Researcher: The target is a helix-turn-helix transcriptional regulator from Stenotrophomonas.

Target sequence: MPKTIYRPEYAVLVELVREMRLKAGLTQTEVSNELGVTQSHLSDVETGTRRLDLIELRDLASVCRVPLKDVVNEFEVRLKKKRMTGKRQLA

Starting nanobody, numbered sequentially: EVQLVESGGGLVQPGGSLRLSCAASGGTFDILRMGWFRQAPGKEREFVAAINRETGSTAYADSVKGRFTISADNSKNTAYLQMNSLKPEDTAVYYCAKMLGRIPLDWGQGTLVTVSS

Structure prediction before any mutation:
């Protein structure tokens, strides 16, 4: 499988994940403790250094009190907007 | 990004009614959840109501239950807040928000509601 962490679409995901945590009013330490991971593990996730699979995304959203469906919907909305403002949508 | 424009605020007597509107624009119109918040002078912004536009599910702050009704017209990309039995305590700037779960992501500029005799 190609390395998705280098794709522009992955940047949209990590930006959303970070924003979700920040706007939920939670620190990386609080979220990582709830998930049973180190704070540096979560920091790597939020910078795109560490991959995030669907189950991990679901768990992270649950800590922030956000349904996974909401996260997926917002991700798709942001992808559409990025394509509309970027050159890629016209190819 | 998405633009939210509130309207319908104004001056009203206690016991009166107002209907606020929040029109969402900016293309795709894929806003799953919309909500209303309010901010009285000198206070923190507080939750009022939210609606899931897909399911019709709603939520309300205890202080407005039975008096306020949130609804949506998906064809117009608009959410409404029907405010009945208004009290002076409801005086605030009312903000529409795009929601992620219970988290407000984007805000409108607000519409002032003044309830005064």
């Amino acid at each position: 499988m190609p390395k998705t962490i280098y794709r522009p679409e992955y940047a949209v995901l990590v930006e959303l994940v970070r924003e979700m945590r920040l706007k939920a009013g939670l620190t990386q330490t609080e979220v990582s403790n709830e998930l049973g991971v180190t704070q540096s593990h979560l920091s790597d996730v939020e910078t795109g250094t560490r991959r995030l699979d669907l189950i991990e995304l679901r768990d992270l959203a649950s800590v922030c009190r956000v349904p996974l469906k909401d996260v997926v919907n917002e991700f798709e909305v942001r992808l559409k907007k990025k394509r509309m403002t970027g050159k890629r949508q016209l190819a | 990004e998405v633009q939210l424009v509130e309207s319908g605020g104004g001056l009203v007597q206690p016991g009166g009614s107002l209907r606020l509107s929040c029109a969402a624009s900016g293309g795709t119109f894929d806003i799953l959840r919309m909500g209303w918040f309010r901010q009285a002078p000198g206070k923190e912004r507080e939750f009022v109501a939210a609606i899931n536009r897909e399911t019709g599910s709603t939520a309300y702050a205890d202080s407005v239950k039975g008096r306020f009704t949130i609804s949506a017209d998906n064809s117009k990309n608009t959410a409404y807040l029907q405010m009945n039995s208004l009290k002076p305590e409801d005086t605030a700037v009312y903000y529409c928000a795009k929601m992620l779960g219970r988290i407000p992501l984007d805000w409108g500029q607000g519409t002032l509601v003044t309830v005064s005799s």

Modeller: All structures and binding effects here are computed predictions, with no experimental measurements behind them.

Researcher: Tighter or looser binding after Thr28Ile+Ile103Glu in the nanobody?

Modeller: Much looser, by prediction, with no reliable pose. Thr28 in CDR1 has no steady contact, but Ile103 in CDR3 rests against target Lys23, Ala24 and Val66. A charged glutamate probably suits that largely nonpolar patch poorly, though the two mutations aren't tested separately.

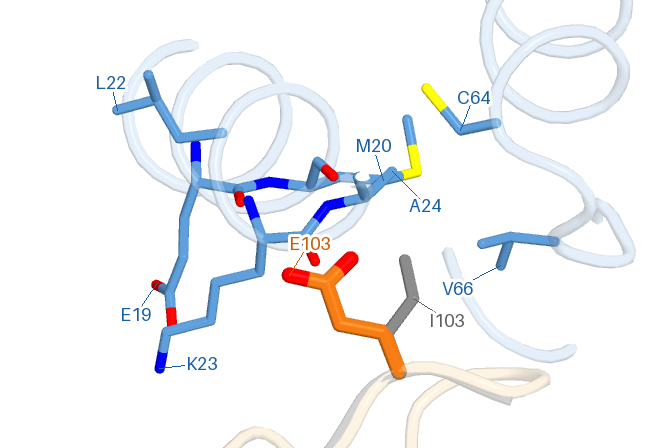
Ile103Glu overlaid on the earlier pose near target Lys23, Ala24 and Val66, with the old side chain gray, the new orange and target residues blue. The close-ups each come from a single predicted structure, whose polar contacts are dashed; a bond that most other predictions lack is treated as absent in the text.

Researcher: How would you describe the impact of Leu100Ile on binding?

Modeller: Strongly negative in the prediction. Leu100 in CDR3 nestles against target Met20, Val66, Asp70 and Glu74, and the variant finds no convincing placement. Isoleucine is equally hydrophobic but branches nearer the backbone, which this version of the loop may not accommodate.

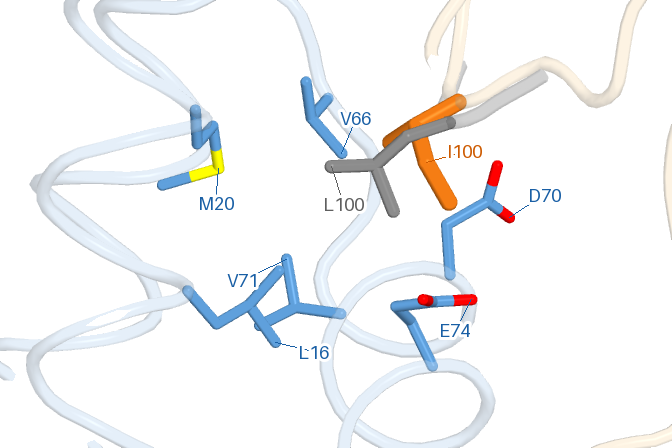
Leu100Ile overlaid on the earlier pose near target Met20, Val66, Asp70 and Glu74.

Researcher: How does Glu54Leu+Pro104Val stack up against the baseline, our best design so far?

Modeller: Behind it in predicted binding, and its pose is uncertain. Leucine cannot keep the salt bridge from Glu54 in CDR2 to target Lys69. Pro104 only grazes target Lys23, but its ring may brace CDR3. Either loss could matter.

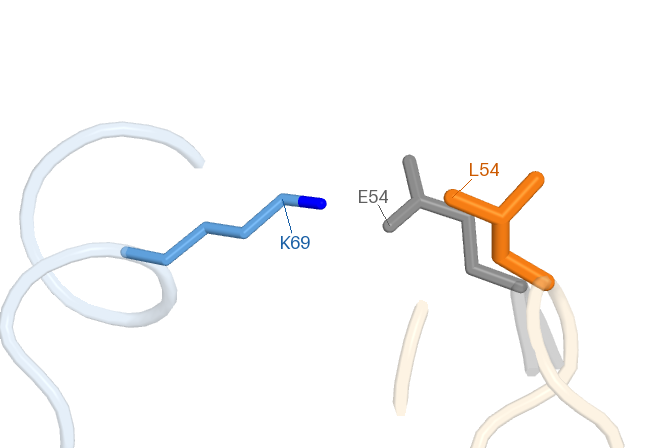
Glu54Leu overlaid on the earlier pose near target Lys69.

Researcher: Does Asn52Tyr impair binding?

Modeller: No, predicted binding improves greatly, making this the baseline. Asn52 in CDR2 has no steady contact, whereas the longer tyrosine reaches target Asp70, packing against it and hydrogen-bonding to it. Binder Arg102 also gains a hydrogen bond to the backbone of target Cys64. These gains apparently outweigh losing binder Arg33's packing and salt bridge with Asp70, and binder Asp30's backbone hydrogen bond to target Asn73.

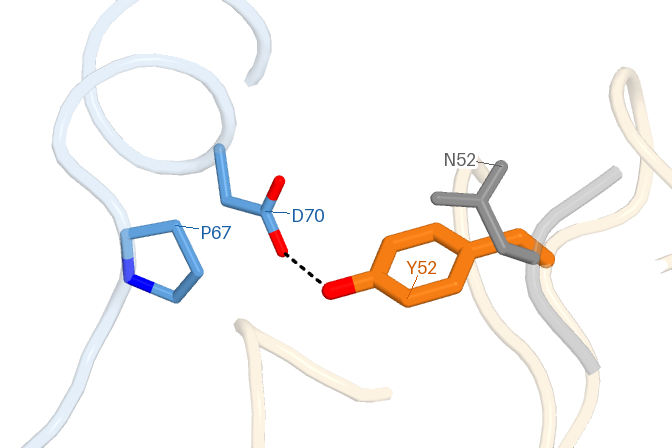
Asn52Tyr beside target Pro67 and Asp70.

Researcher: Does Gly26Tyr+Leu100Ile tighten or loosen binding?

Modeller: It is predicted to loosen it sharply, leaving no dependable pose. Gly26 in CDR1 has no lasting contact, while Leu100 lies against target Met20, Val66, Asp70 and Glu74. The earlier step makes isoleucine a suspect, although replacing a flexible glycine could also strain CDR1.

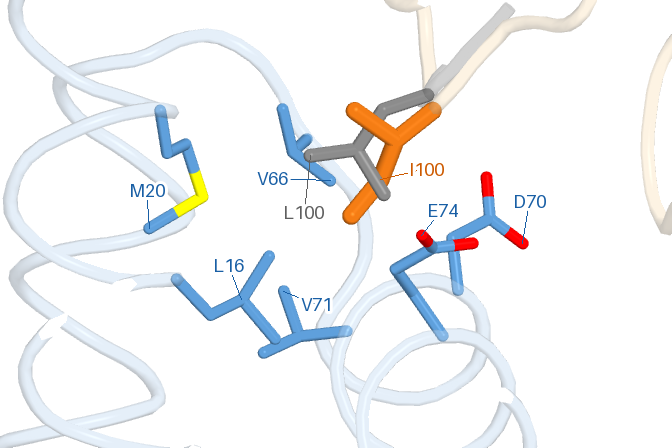
Leu100Ile beside target Met20, Val66, Asp70 and Glu74.

Researcher: What is the impact of Leu100Ile+Arg102Gln+Ile103Val?

Modeller: Positive, the prediction says, and all three carry forward. Ile100 and Val103 keep their predecessors' packing partners. Gln102 still leans on target Arg65, but a backbone-to-backbone hydrogen bond with Arg65 replaces the bond to Cys64. Removing a positive charge beside that arginine may help. Isoleucine at 100 evidently can work, perhaps because its neighbours change with it, but no single mutation can be credited.

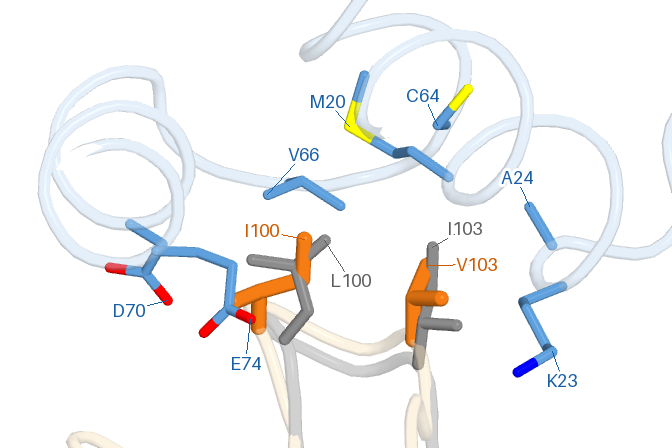
Leu100Ile+Ile103Val near target Met20, Lys23, Ala24 and Val66.

Researcher: Where does Phe29Ser+Arg53Leu stand against the baseline?

Modeller: Ahead of it in computed binding, so both stay. Phe29 in CDR1 packs against target Lys81, a contact serine gives up. Position 53 in CDR2 has no steady partner as either arginine or leucine. The contacts don't explain this gain.

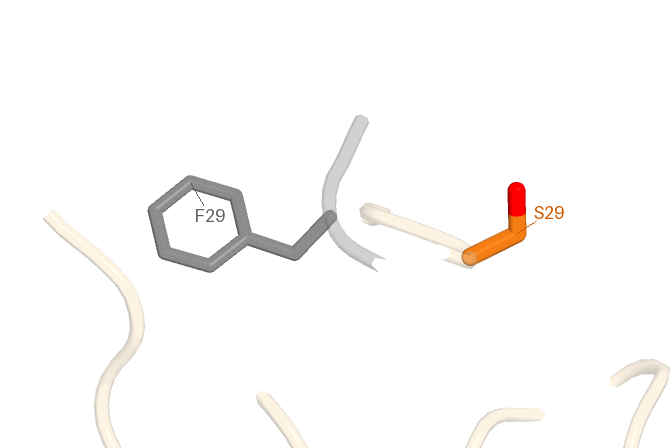
Phe29Ser with the old binder overlaid on the new pose, and no target residue close enough to draw.

Researcher: Does Leu32Phe+Tyr52Leu weaken binding?

Modeller: Yes, severely in the prediction. Leu32 in CDR1 touches target Asp70 and Asn73, while phenylalanine shifts to Asn73 and Val77. Leu52 loses both the packing and the hydrogen bond that tyrosine makes with Asp70. Binder Arg33 regains its salt bridge there, but that seems a poor substitute.

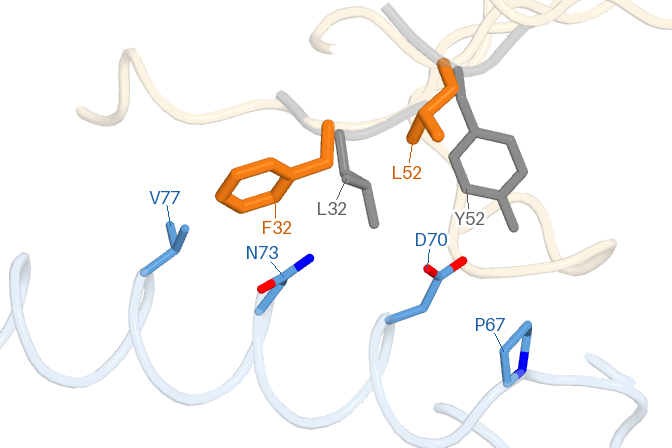
Leu32Phe+Tyr52Leu near target Pro67, Asp70, Asn73 and Val77.

Researcher: Tighter or looser with Tyr52Arg+Leu105Arg?

Modeller: Far looser, as modelled, with no settled pose. Arginine might pair with target Asp70, but it lacks Tyr52's ring. Leu105 in CDR3 packs against target Glu74, and its backbone hydrogen-bonds to target Lys23. An arginine there could be repelled by Lys23 and nearby target Arg78. Either mutation may be responsible.

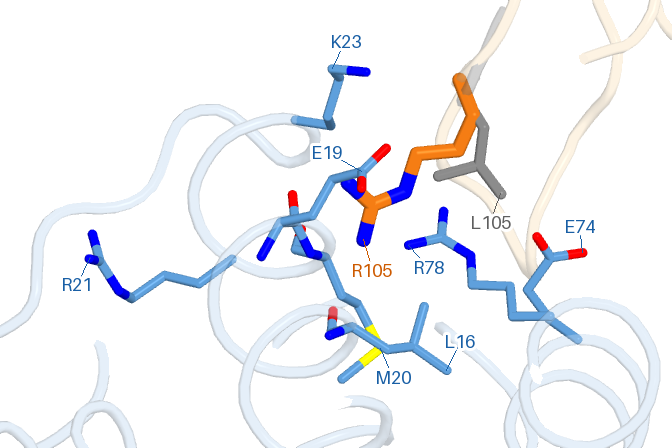
Leu105Arg overlaid on the earlier pose near target Glu19, Lys23, Glu74 and Arg78.

Researcher: How would you describe the effect of Leu105Phe?

Modeller: Very negative for predicted binding. Phenylalanine keeps the backbone bond to target Lys23 but trades packing on Glu74 for target Glu19, Met20 and Lys23. Meanwhile binder Ile100 loses touch with target Met20 and Val66. The larger ring seems to win its contacts at the expense of the central hydrophobic ones.

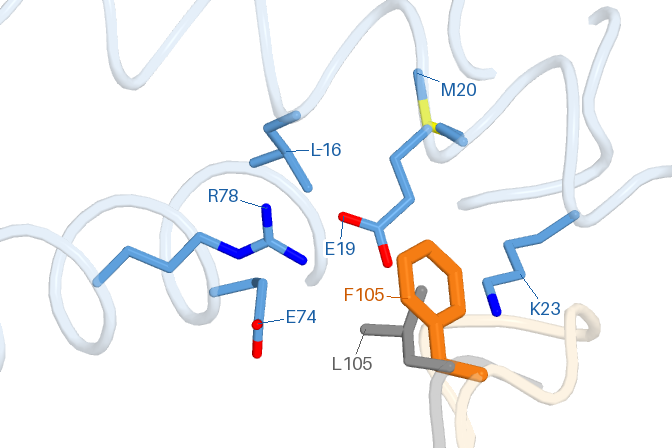
Leu105Phe among target Glu19, Met20, Lys23 and Glu74.

Researcher: How does Asp30Gly+Ile100Leu+Leu105Asp compare with the baseline?

Modeller: Far behind, by prediction. In CDR1, Gly30 swaps aspartate's packing on target Val77 for a backbone hydrogen bond to target Asn73. Leu100 keeps target Val66 and Glu74 but loses Met20 and Asp70. Asp105 forms salt bridges with target Lys23 and Arg78, yet sits near the negative Glu19 and Glu74. Repulsion and thinner packing plausibly outweigh the new bonds.

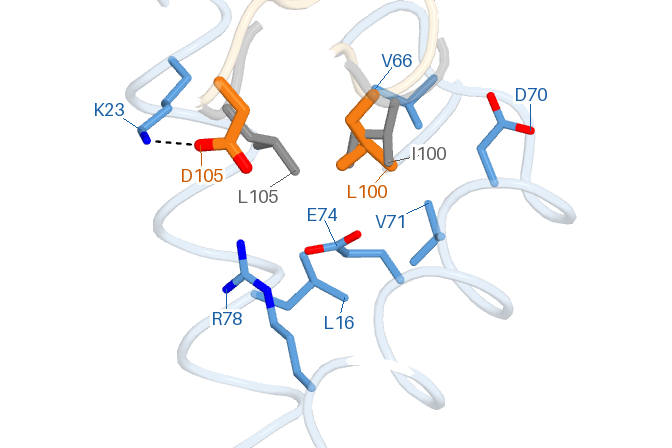
Ile100Leu+Leu105Asp near target Lys23, Val66, Glu74 and Arg78.

Researcher: Is binding impaired by Asp30Arg+Tyr52Phe+Ile100Phe?

Modeller: Yes, heavily according to the prediction, and no trustworthy pose emerges. Arg30 puts a positive charge where aspartate touches target Val77. Phe52 lacks the hydroxyl for bonding to target Asp70, and Phe100 may crowd the space beside target Met20 and Val66. Their effects can't be separated.

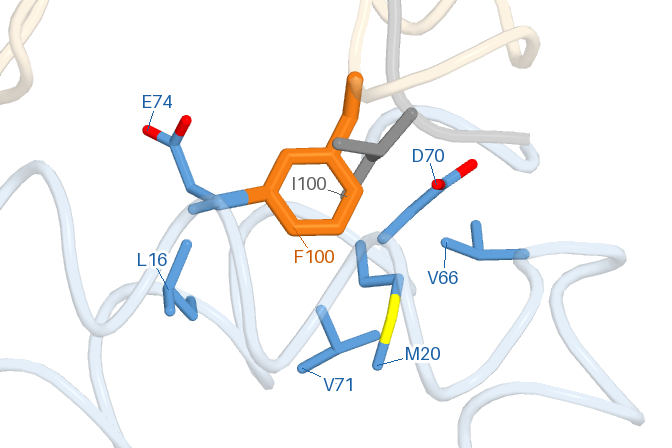
Ile100Phe near target Met20, Val66, Asp70 and Glu74.

Researcher: Is binding tighter or looser after Gly101Tyr?

Modeller: Much looser in the model, which cannot place the binder with confidence. Gly101 in CDR3 hydrogen-bonds through its backbone to target Asp70. That close approach probably leaves no room for a ring, or needs a backbone shape that glycine adopts most easily.

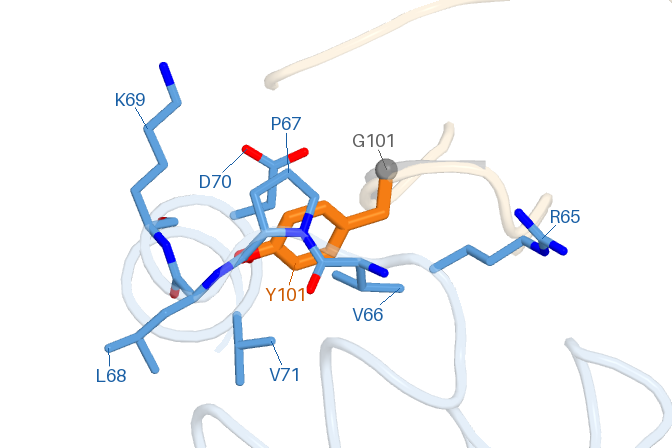
Gly101Tyr overlaid on the earlier pose near target Val66, Pro67 and Asp70.

Researcher: What impact does Asp30Asn+Lys98Arg have?

Modeller: A positive one on predicted binding, and the pair joins the baseline. Asn30 gives up the contact with target Val77. Arg98 in CDR3 keeps lysine's salt bridge to target Glu74, while its nearby like charge changes from target Lys81 to Arg78. Arginine's broader charged group may engage Glu74 better, but the contacts show no clear cause.

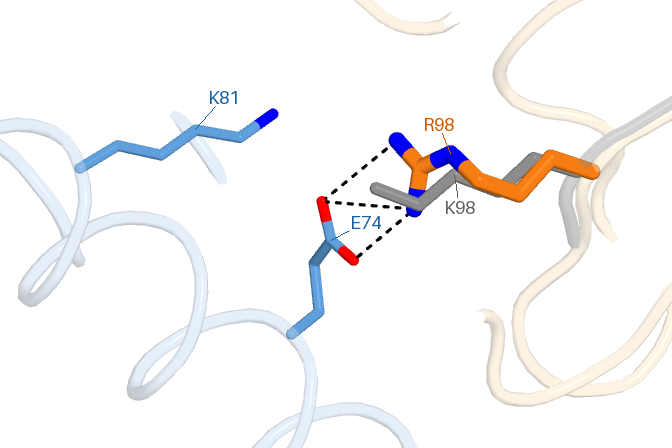
Lys98Arg near target Glu74 and Lys81.

Researcher: How does Leu105Asn measure up to the baseline?

Modeller: Well behind in predicted binding, without a credible pose. Asparagine could in principle keep the backbone bond to target Lys23, so losing leucine's nonpolar packing against target Glu74 is the likelier problem. Together with phenylalanine's result, this suggests both shape and hydrophobicity matter here.

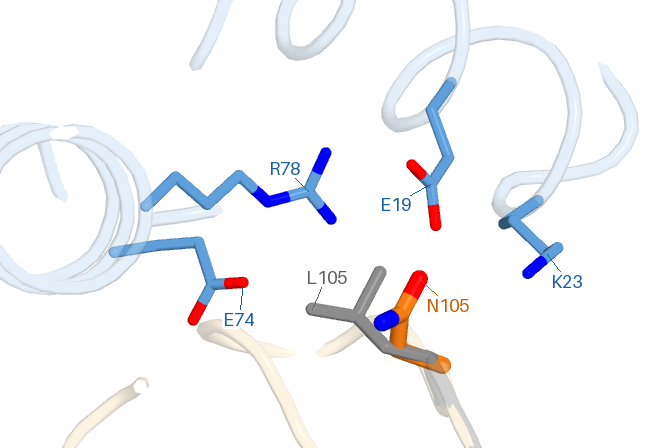
Leu105Asn overlaid on the earlier pose near target Glu19, Lys23, Glu74 and Arg78.

Researcher: Does Ile100Asn+Gln102Trp harm binding?

Modeller: Yes, the predicted harm is large, and the pose is unresolved. Asn100 brings a polar amide to the greasy surface of target Met20 and Val66. Bulky Trp102 might disturb glutamine's packing and backbone bond with target Arg65. Both are plausible causes.

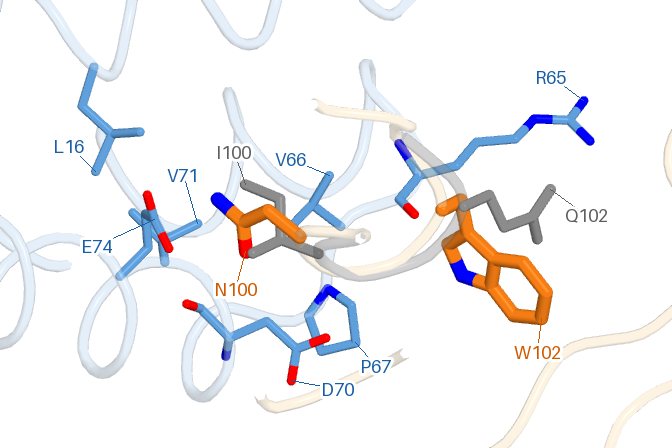
Ile100Asn+Gln102Trp overlaid on the earlier pose near target Arg65, Val66 and Asp70.

Researcher: Tighter or looser after Tyr52Phe+Val103Ile?

Modeller: Far looser, computationally, with no firm pose. Phe52 again removes the hydroxyl available to target Asp70. Ile103 adds a carbon where valine meets target Lys23, Ala24 and Val66. Earlier baselines accommodate isoleucine there, so I suspect the hydroxyl more, though Ile103 may fit badly alongside binder Ile100.

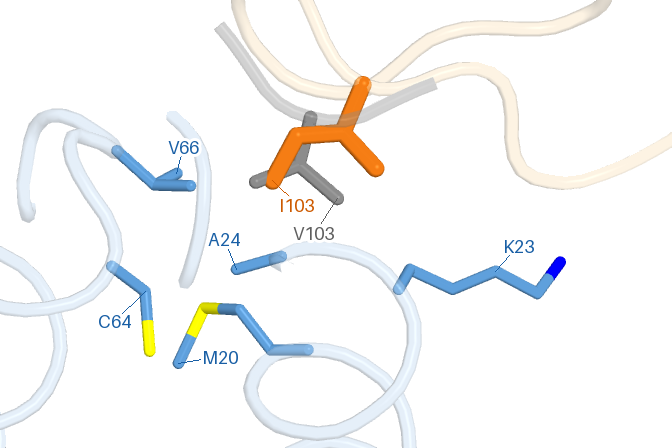
Val103Ile near target Lys23, Ala24 and Val66.

Researcher: How would you describe the impact of Ile100Met+Gly101Trp+Val103Ile?

Modeller: Strongly negative, as predicted binding goes, and the binder's position is undetermined. Met100 and Ile103 stay hydrophobic but reshape the packing around target Val66. Trp101 adds a large side chain where glycine's backbone meets target Asp70. Given tyrosine's result there, that could be enough by itself.

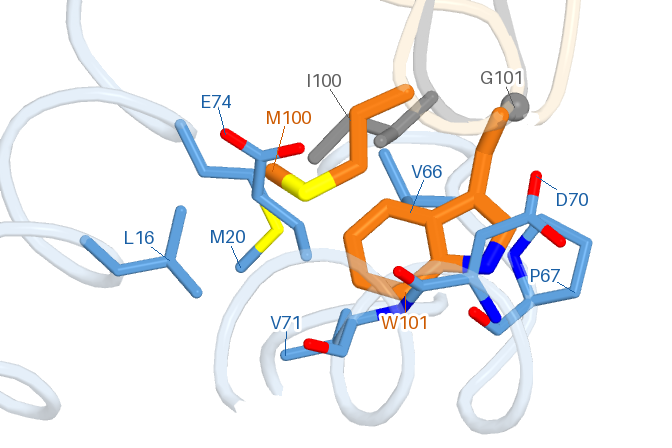
Ile100Met+Gly101Trp overlaid on the earlier pose near target Met20, Val66 and Asp70.

Researcher: How does Arg98His+Ile100Met+Gly101Ile stack up against the baseline?

Modeller: Far behind in the prediction, again lacking a reliable pose. Shorter, mostly uncharged histidine is unlikely to keep the salt bridge to target Glu74, and branched Ile101 may obstruct the approach to target Asp70. Methionine at 100 appears only alongside a replacement of Gly101, so its own effect remains unknown.

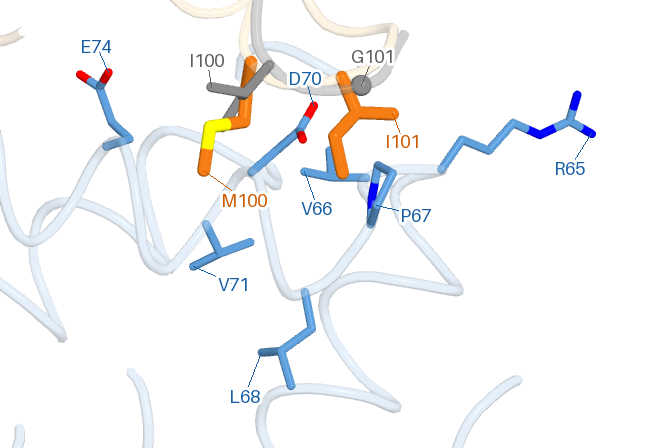
Ile100Met+Gly101Ile overlaid on the earlier pose near target Val66, Asp70 and Glu74.

Researcher: Which design comes out best overall?

Modeller: The one carrying Phe29Ser+Asp30Asn+Asn52Tyr+Arg53Leu+Lys98Arg+Leu100Ile+Arg102Gln+Ile103Val. It is predicted to bind far better than the start, with a confidently modelled interface.

Its sequence: EVQLVESGGGLVQPGGSLRLSCAASGGTSNILRMGWFRQAPGKEREFVAAIYLETGSTAYADSVKGRFTISADNSKNTAYLQMNSLKPEDTAVYYCARMIGQVPLDWGQGTLVTVSS

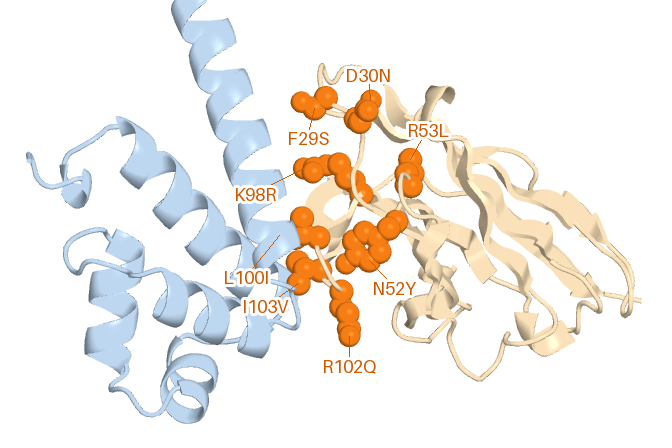
The whole final complex, with the target pale blue, the binder pale orange and side chains differing from the start as orange spheres.

Researcher: What does this target want from a binder?

Modeller: The predictions favor surrounding target Asp70 with binder Tyr52's ring and hydroxyl, Gly101's backbone and Leu32, which also touches target Asn73. They favor aliphatic side chains in CDR3: Ile100 against target Met20 and Val66, Val103 against Lys23, Ala24 and Val66, and Leu105 against Glu74, with its backbone bonded to Lys23. Binder Arg98 supplies a positive partner for target Glu74, and neutral Gln102 pairs backbones with target Arg65. The choices at 98, 100, 102 and 103 are supported only in combination.

The predictions argue against bulk at binder position 101 and against aromatic or polar replacements for Leu105. Every variant that replaces Tyr52 also fares badly, as do those with a charge at 103 or 105, though all carry other mutations. Extra contacts or salt bridges are not expected to help if they cost the packing around target Met20 and Val66.